The target is the ferric uptake regulation protein.

Target sequence: MDQTSLRGAGMKATYPRLKILELFELYPERHLSAADVYRLLMQSRVDIGLATVYRVLGQLSHAGLLARHQFDAQTSVFELAAKGQHDHLVCTACGAVAESSDPAIAEQARRRAARHGFVLDSYSLSLYGRCAQCRNAIKGVFE

Starting binder sequence: GMTELEEFQEVYREFEQLEAELKVKLGRSSSRAERAKIRQQIRDAEFMMEPMAEGMRAARARQQ

The predicted pose of the binder on its target:
């Protein structure tokens, strides 16, 4: 339970905020949509409406406790912001998201910025392709 | 309590008010870094409003 994180961000610790943060802390490797959060809360018999789930996700994202990503045109997914810098690999066929972190890529991003006179504060890298499962199942269906 | 429709409406208004407040803050800010952050926060609020509008439409349809 991360009341300390809420307090550090200047947010009151309400029941919905605590329960939703708890989900992200239990599943730190997952990217969850609002629908995913709602479904998980229902399975745990936590009675928080879908509108409230969106309210809390927006509030936590605005406060910098969650990071929001939109890997496709229709859906935002969220993860804990405190996970630090990492890259995303997104399957264009099934939507699976894998995390990756490569110090060599991070270093090259910093060096490229420096060559242009920048001090790099952050970067974001999303790679789109086909996961191993989708590669093996069908390739070139529309070729 | 509130109906499902009223909940979506309330949350929509909260994001709409946040967007309006951020636009005022943007107009007062002279820092390039702060302005870029505020612009991103405005875009985030706008993206959250869209699912609320859809929720309102779906809730109204269920009342048919």
């Amino acid at each position: 339970m991360d009341q300390t994180s809420l307090r550090g961000a200047g947010m009151k610790a309400t029941y919905p905020r605590l329960k939703i943060l708890e989900l992200f802390e239990l599943y730190p490797e997952r990217h969850l949509s609002a629908a995913d959060v709602y479904r998980l809360l229902m399975q745990s018999r936590v009675d928080i409406g879908l509108a409230t789930v969106y309210r809390v996700l927006g509030q936590l994202s605005h406060a910098g406790l969650l990071a929001r990503h939109q890997f496709d045109a229709q859906t935002s997914v969220f993860e804990l912001a405190a996970k630090g810098q990492h890259d995303h690999l997104v399957c264009t066929a099934c939507g699976a998201v894998a995390e990756s972190s490569d110090p060599a890529i991070a270093e090259q991003a910093r060096r490229r910025a420096a060559r242009h006179g920048f001090v790099l504060d952050s970067y974001s890298l999303s790679l789109y392709g086909r996961c191993a499962q989708c590669r093996n199942a069908i390739k070139g269906v529309f070729e | 309590g509130m109906t499902e429709l009223e909940e979506f409406q309330e949350v929509y208004r909260e994001f709409e008010q946040l967007e309006a407040e951020l636009k005022v803050k943007l107009g007062r800010s002279s820092s390039r870094a702060e302005r870029a952050k505020i612009r991103q926060q405005i875009r985030d609020a706008e993206f959250m409003m869209e699912p609320m509008a859809e929720g309102m439409r779906a809730a109204r349809a269920r009342q048919q």

All structures and binding outcomes here are computed predictions, and none comes from an experiment.

The first candidate makes two edits in the binder's first helix, Phe8→Ile and Glu14→Lys. Phe8 rests against the target's Leu50 and Ala51, while Glu14 lies along the target's Arg55 and forms a salt bridge with it. Predicted affinity decreases, so the starting design remains the baseline, the best design so far and the one that receives the next edits. The candidate cannot be placed reliably on the target. Lysine would set a positive charge beside arginine, and isoleucine offers less nonpolar surface than phenylalanine, so either edit could be responsible.

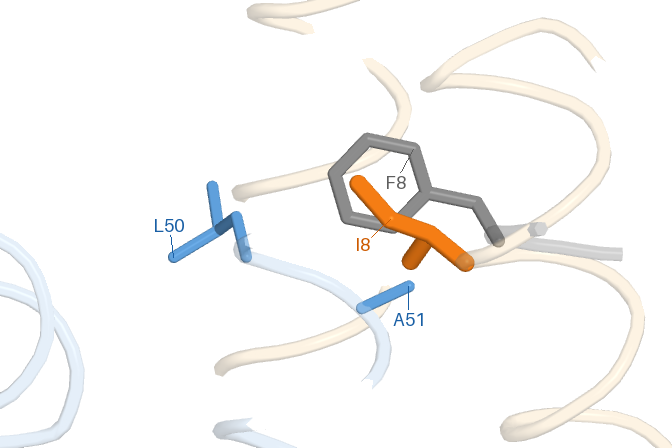
Phe8→Ile is shown with the old side chain in gray, the new one in orange, and the target's Leu50 and Ala51 in blue. Dashes in these pictures mark polar contacts in a single prediction; the description keeps to bonds found in a majority of the models.

In the second helix, Gln41→Asn shortens a side chain that only grazes the target's His62. This candidate is predicted to bind worse and is set aside. No dependable bound structure emerges. Asparagine keeps the amide but holds it closer to the backbone, so reach may matter here, although so faint a contact explains little.

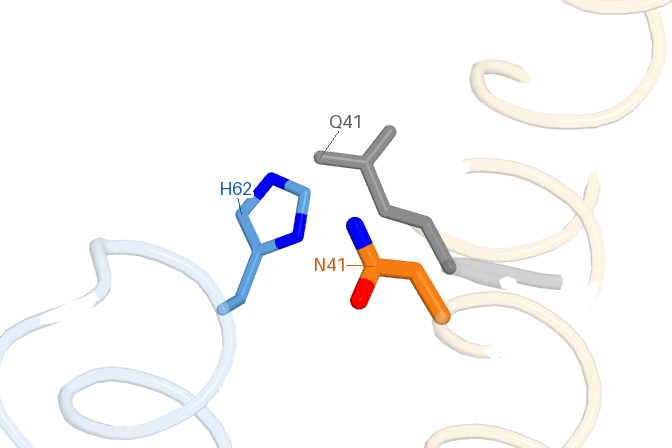
Gln41→Asn is shown with the target's His62.

Arg32→Ser and Gln63→Glu come together, at opposite ends of the second helix, where neither original residue keeps hold of the target. Computed binding goes up, and both edits enter the baseline. The new residues make no lasting contact either, so the interface does not explain the gain. The binder's more negative overall charge might suit a site containing the target's Arg55 and Arg68, but neither edit can be credited alone.

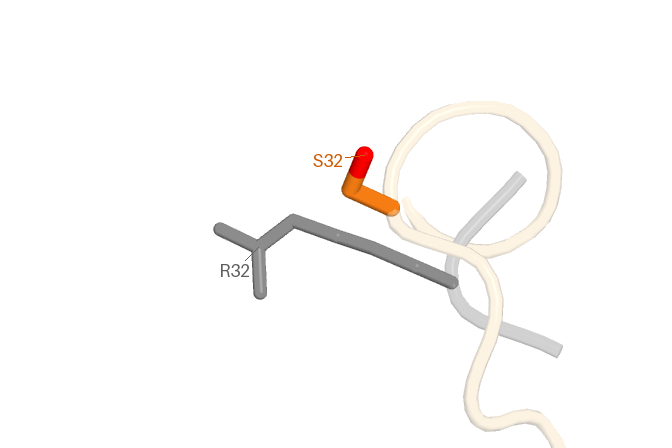
Arg32→Ser is shown, with no target residue near enough to draw.

Phe15→Trp enlarges a ring in the first helix that sits against the target's Tyr54, Arg55 and Gly58. Predicted affinity falls, and phenylalanine stays. Tryptophan keeps the contact with Gly58 but loses Tyr54 and Arg55. Glycine has no side chain and leaves a shallow hollow on a helix, which a phenyl ring probably fills more neatly than the larger indole.

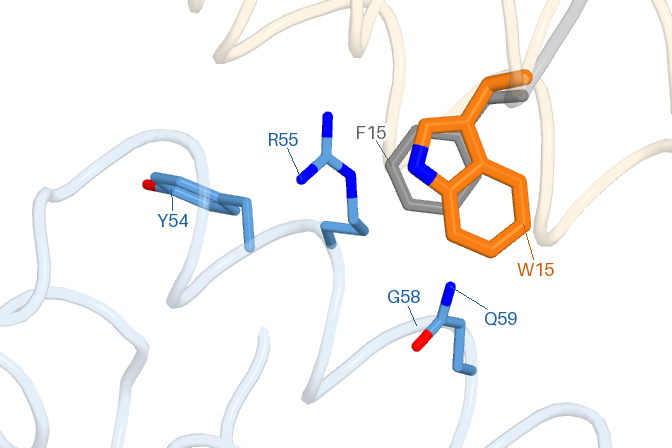
Phe15→Trp is shown with the target's Tyr54, Arg55, Gly58 and Gln59.

One turn earlier, Val11→Glu puts an acid in place of a small nonpolar residue touching the target's Ala51 and Arg55. The edit is predicted to be damaging and is dropped. Glu11 does form a salt bridge with Arg55, but valine's close contacts are gone and the binder sits differently on the target. An added charge pair apparently cannot make up for a lost nonpolar fit, perhaps because the binder's Glu10 and Glu14 already serve that arginine in the baseline.

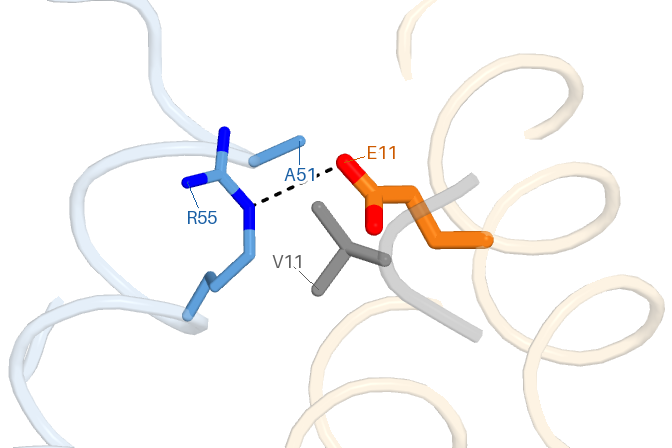
Val11→Glu is shown with the target's Ala51 and Arg55.

Glu54→Lys reverses a charge on the binder's second helix, at a residue with no persistent target contact. Predicted affinity rises, and Lys54 joins the baseline. The lysine finds no steady partner either, so direct contacts leave this result unexplained. Longer-range electrostatics or an effect on the binder's own helix are possible causes.

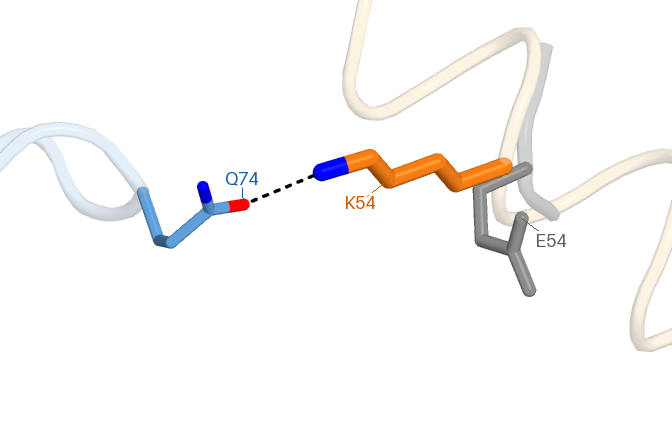
The binder's Glu54→Lys is shown with the target's Gln74.

The next candidate combines Asp44→Glu with Lys54→Leu in the second helix. Asp44 forms a salt bridge with the target's Arg68, whereas Lys54 has no regular partner. Computed binding is about unchanged, and the baseline keeps Asp44 and Lys54. Glu44 preserves the bridge, and Leu54 does not engage the target. Elsewhere, the binder's Gln41 and Met48 gain contact with the target's His62 and Gly58, respectively, while its Phe15 loses the target's Tyr54. Unless the edits offset each other, this suggests that either acid can serve at position 44, and that the earlier gain at binder position 54 owes more to removing glutamate than to adding lysine.

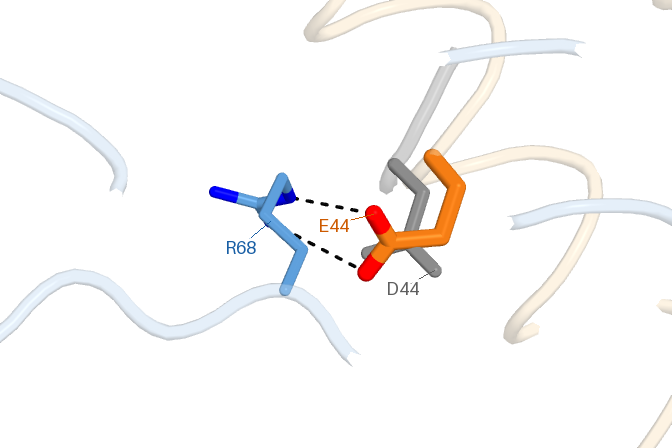
Asp44→Glu is shown with the target's Arg68.

Pro51→Gln replaces a proline within the second helix that leans on the target's Tyr54. Predicted affinity increases, and the edit is carried forward. Gln51 still lies against the tyrosine and now also hydrogen-bonds to it. The binder's Gln41 gains hydrogen bonds to the backbone and side chain of the target's His62, and its Phe47 trades the target's Gln70 for Ser76. Meanwhile, the binder's Leu22 eases away from His62, and its Glu14 stops lying along Arg55 but keeps the salt bridge. Proline lacks the backbone amide hydrogen that a regular helix uses, so the gain may reflect a better-formed helix as well as the new hydrogen bonds.

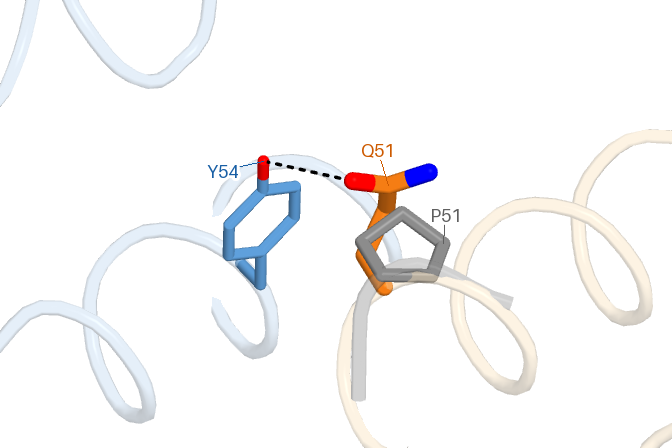
Pro51→Gln is shown with the target's Tyr54.

Back in the first helix, Glu14→His exchanges that salt-bridge partner of the target's Arg55 for a mostly neutral ring. Computed binding goes down sharply, and Glu14 is retained. The candidate has no trustworthy placement from which to read contacts. Histidine probably fails to supply the negative charge that pairs with the arginine.

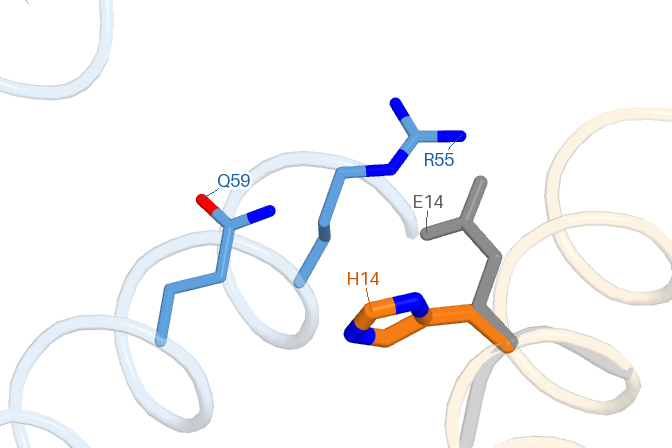
Glu14→His is laid onto the baseline's pose, with the target's Arg55 and Gln59.

Glu14→Lys, now made alone, puts a positive charge where glutamate pairs with the target's Arg55. The candidate is predicted to bind far worse and is discarded. Its position on the target is uncertain, but the likely problem is that an attraction has become a repulsion. This edit could therefore account for the first candidate's loss, although the baseline has since changed and the effect of Phe8→Ile remains unknown.

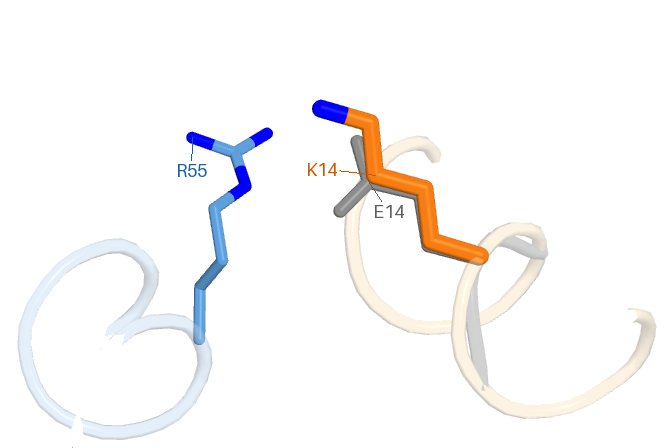
Glu14→Lys is laid onto the baseline's pose, with the target's Arg55.

Glu10→Ile and Glu14→Arg together replace the first-helix acids that bridge to the target's Arg55. Predicted affinity falls steeply, and neither edit is kept. No convincing complex is found. Isoleucine cannot pair with a charge, and arginine would be expected to repel Arg55. The result agrees with the other edits at position 14, though it does not tell us how much Glu10 matters by itself.

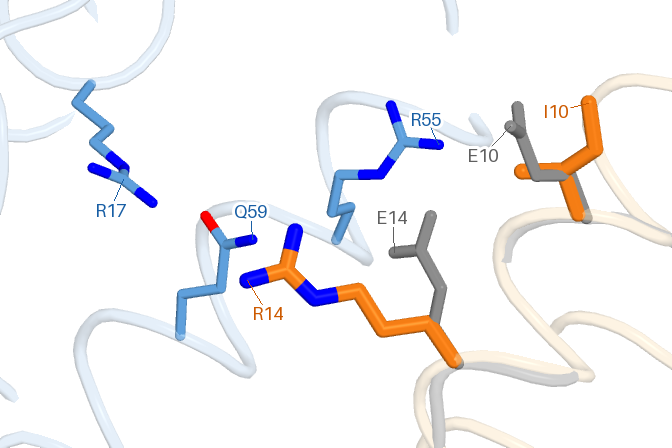
Glu14→Arg and Glu10→Ile are laid onto the baseline's pose, with the target's Arg17, Arg55 and Gln59.

Asp44→Tyr and Phe47→Tyr alter neighbouring turns of the second helix. Asp44 pairs with the target's Arg68, and Phe47 rests against that arginine and the target's Ser76. The combination is predicted to be severely damaging, so the baseline stands. The new contacts cannot be read with any assurance. Losing the acid beside Arg68 is a plausible cause, but extra bulk at position 44 or a poorly accommodated hydroxyl at position 47 could also contribute.

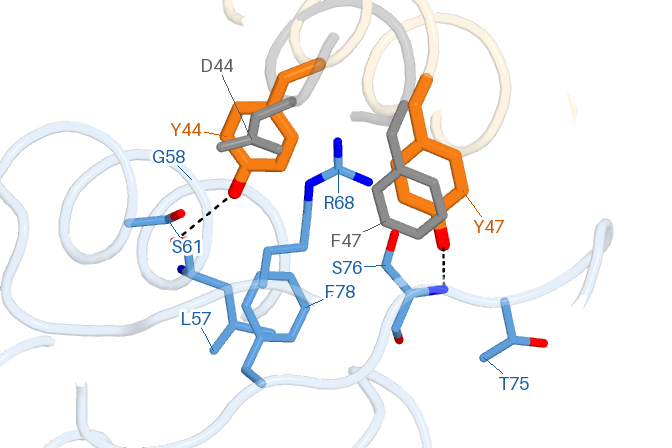
Phe47→Tyr and Asp44→Tyr are shown with target residues including Ser61, Arg68, Ser76 and Phe78.

Farther along the second helix, Met56→Ile changes a residue that has no sustained contact with the target. The edit is predicted to be tolerated, with binding about level, and Met56 stays. Isoleucine also remains outside the interface, which probably explains why exchanging one nonpolar side chain for another matters so little.

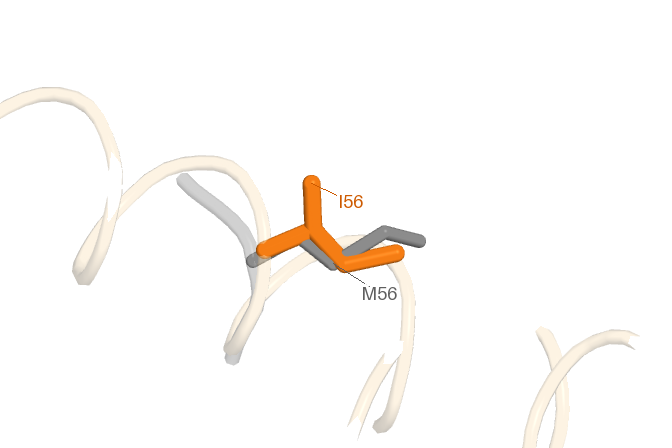
Met56→Ile is shown, with no target residue close enough to include.

Phe8→Tyr and Phe47→Leu change a ring on each helix. Phe8 covers the target's Leu50 and Ala51, and Phe47 meets its Arg68 and Ser76. Predicted affinity decreases greatly, and both phenylalanines are retained. The binder finds no well-defined position. Tyrosine may bring a hydroxyl into a nonpolar patch, while leucine lacks the flat face that can lie against arginine. Every candidate that alters either phenylalanine fares worse, but each carries a second edit, so neither ring's contribution is isolated.

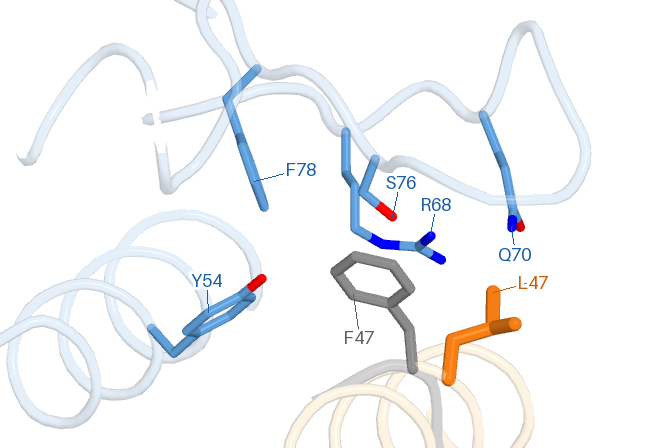
Phe47→Leu is shown with the target's Tyr54, Arg68, Gln70, Ser76 and Phe78.

Met48→Lys swaps one long, flexible side chain for another in the second helix, where methionine nestles among the target's Leu57, Gly58 and Phe78. Computed binding goes down by a wide margin, and the edit is rejected. There is no reliable model of the new complex. Lysine would have to shed water from its charged tip to enter this nonpolar patch, with the target's Arg68 nearby, and that cost probably explains the loss.

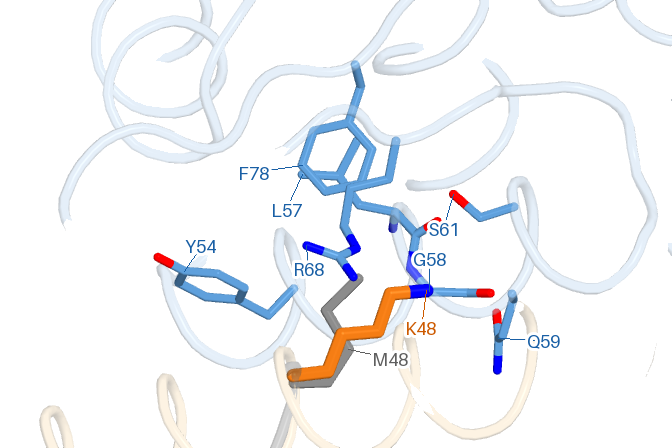
Met48→Lys is laid onto the baseline's pose, with target residues including Leu57, Gly58, Arg68 and Phe78.

Leu22→Pro in the first helix is paired with Asp44→Glu in the second. Leu22 only brushes the target's His62, while Asp44 bridges to its Arg68. This candidate is predicted to bind much worse and is not adopted. Pro22 makes no stable target contact, and Glu44 hydrogen-bonds to the target's Ser61 instead of pairing with Arg68. His62 loses its contact with the binder's Leu18 and its hydrogen bonds with Gln41. Since Asp44→Glu is tolerated in an earlier pairing, distortion of the helix by proline is the likelier cause, though this candidate cannot separate the two.

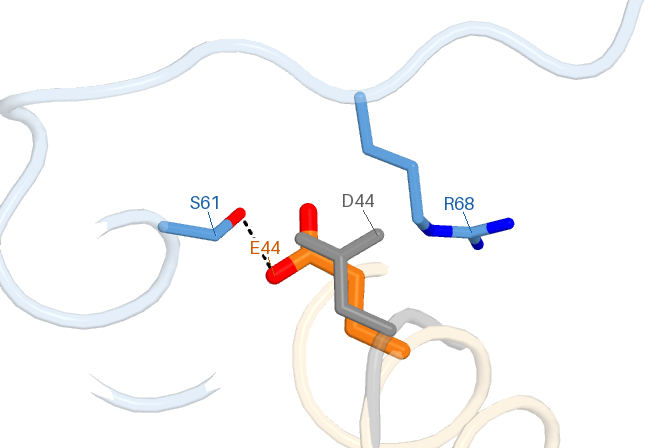
Asp44→Glu is shown with the target's Ser61 and Arg68.

Ser32→Met lengthens a residue near the start of the second helix that just skims the target's Asp121. Predicted affinity holds about steady, and the baseline keeps serine. Methionine forms no lasting target contact, which suggests that this peripheral position has little to gain from extra nonpolar surface.

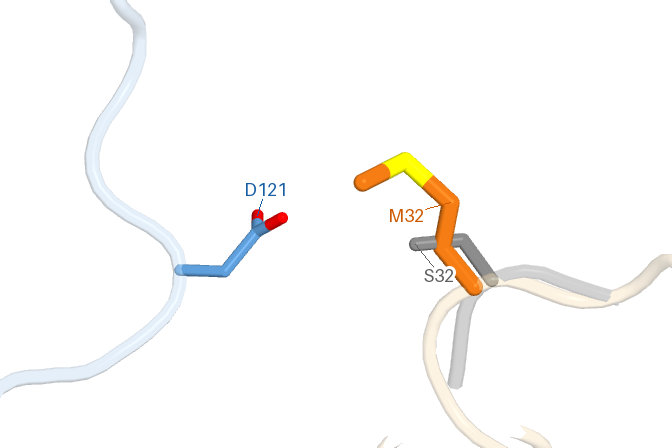
Ser32→Met is shown with the target's Asp121.

The best design overall carries Arg32→Ser, Pro51→Gln, Glu54→Lys and Gln63→Glu. It is predicted to bind far better than the starting design, and its interface is modelled with confidence.

Final binder sequence: GMTELEEFQEVYREFEQLEAELKVKLGRSSSSAERAKIRQQIRDAEFMMEQMAKGMRAARAREQ

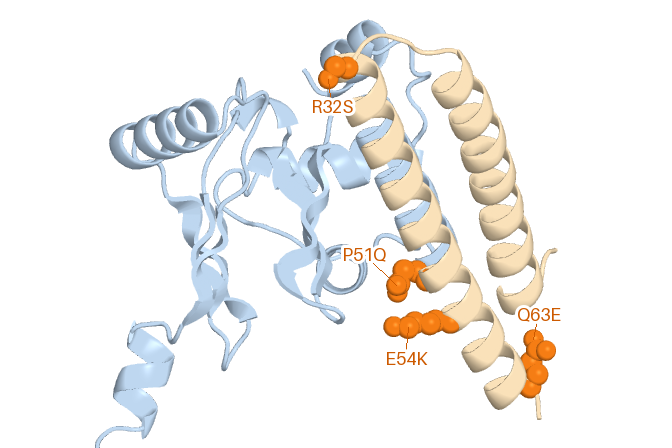
The whole final complex is shown with the target in pale blue, the binder in pale orange, and the side chains that differ from the start as orange spheres.

For this target, the predictions favor a nonpolar binding face flanked by acids. On the binder's first helix, Phe8 and Val11 cover the target's Leu50, Ala51 and Arg55, Phe15 fits over Tyr54, Arg55 and Gly58, and Leu18 meets His62. Position 11 appears to suit a compact nonpolar side chain, and position 15 a phenyl ring over a larger one. On the second helix, the binder's Met48 supplies an uncharged chain for the target's Leu57, Gly58 and Phe78, its Met52 lies against Ala51 and Tyr54, and its Phe47 presents a ring to Arg68 and Ser76.

Around that face, the favored design places acids at binder positions 10 and 14 for the target's Arg55, with the clearest evidence for Glu14, and an acid at position 44 for the target's Arg68. Glutamines at binder positions 41 and 51 provide hydrogen bonds to the target's His62 and Tyr54. Away from the interface, the predictions favor Ser32 and Glu63 as a pair, and lysine over glutamate at binder position 54, for reasons the contacts do not reveal. They argue against a neutral or positive residue at position 14, a charge at 11 or 48, more bulk at 15 and a shorter amide at 41. Less directly, they also argue against proline within either helix and against replacing the phenylalanines at 8 and 47.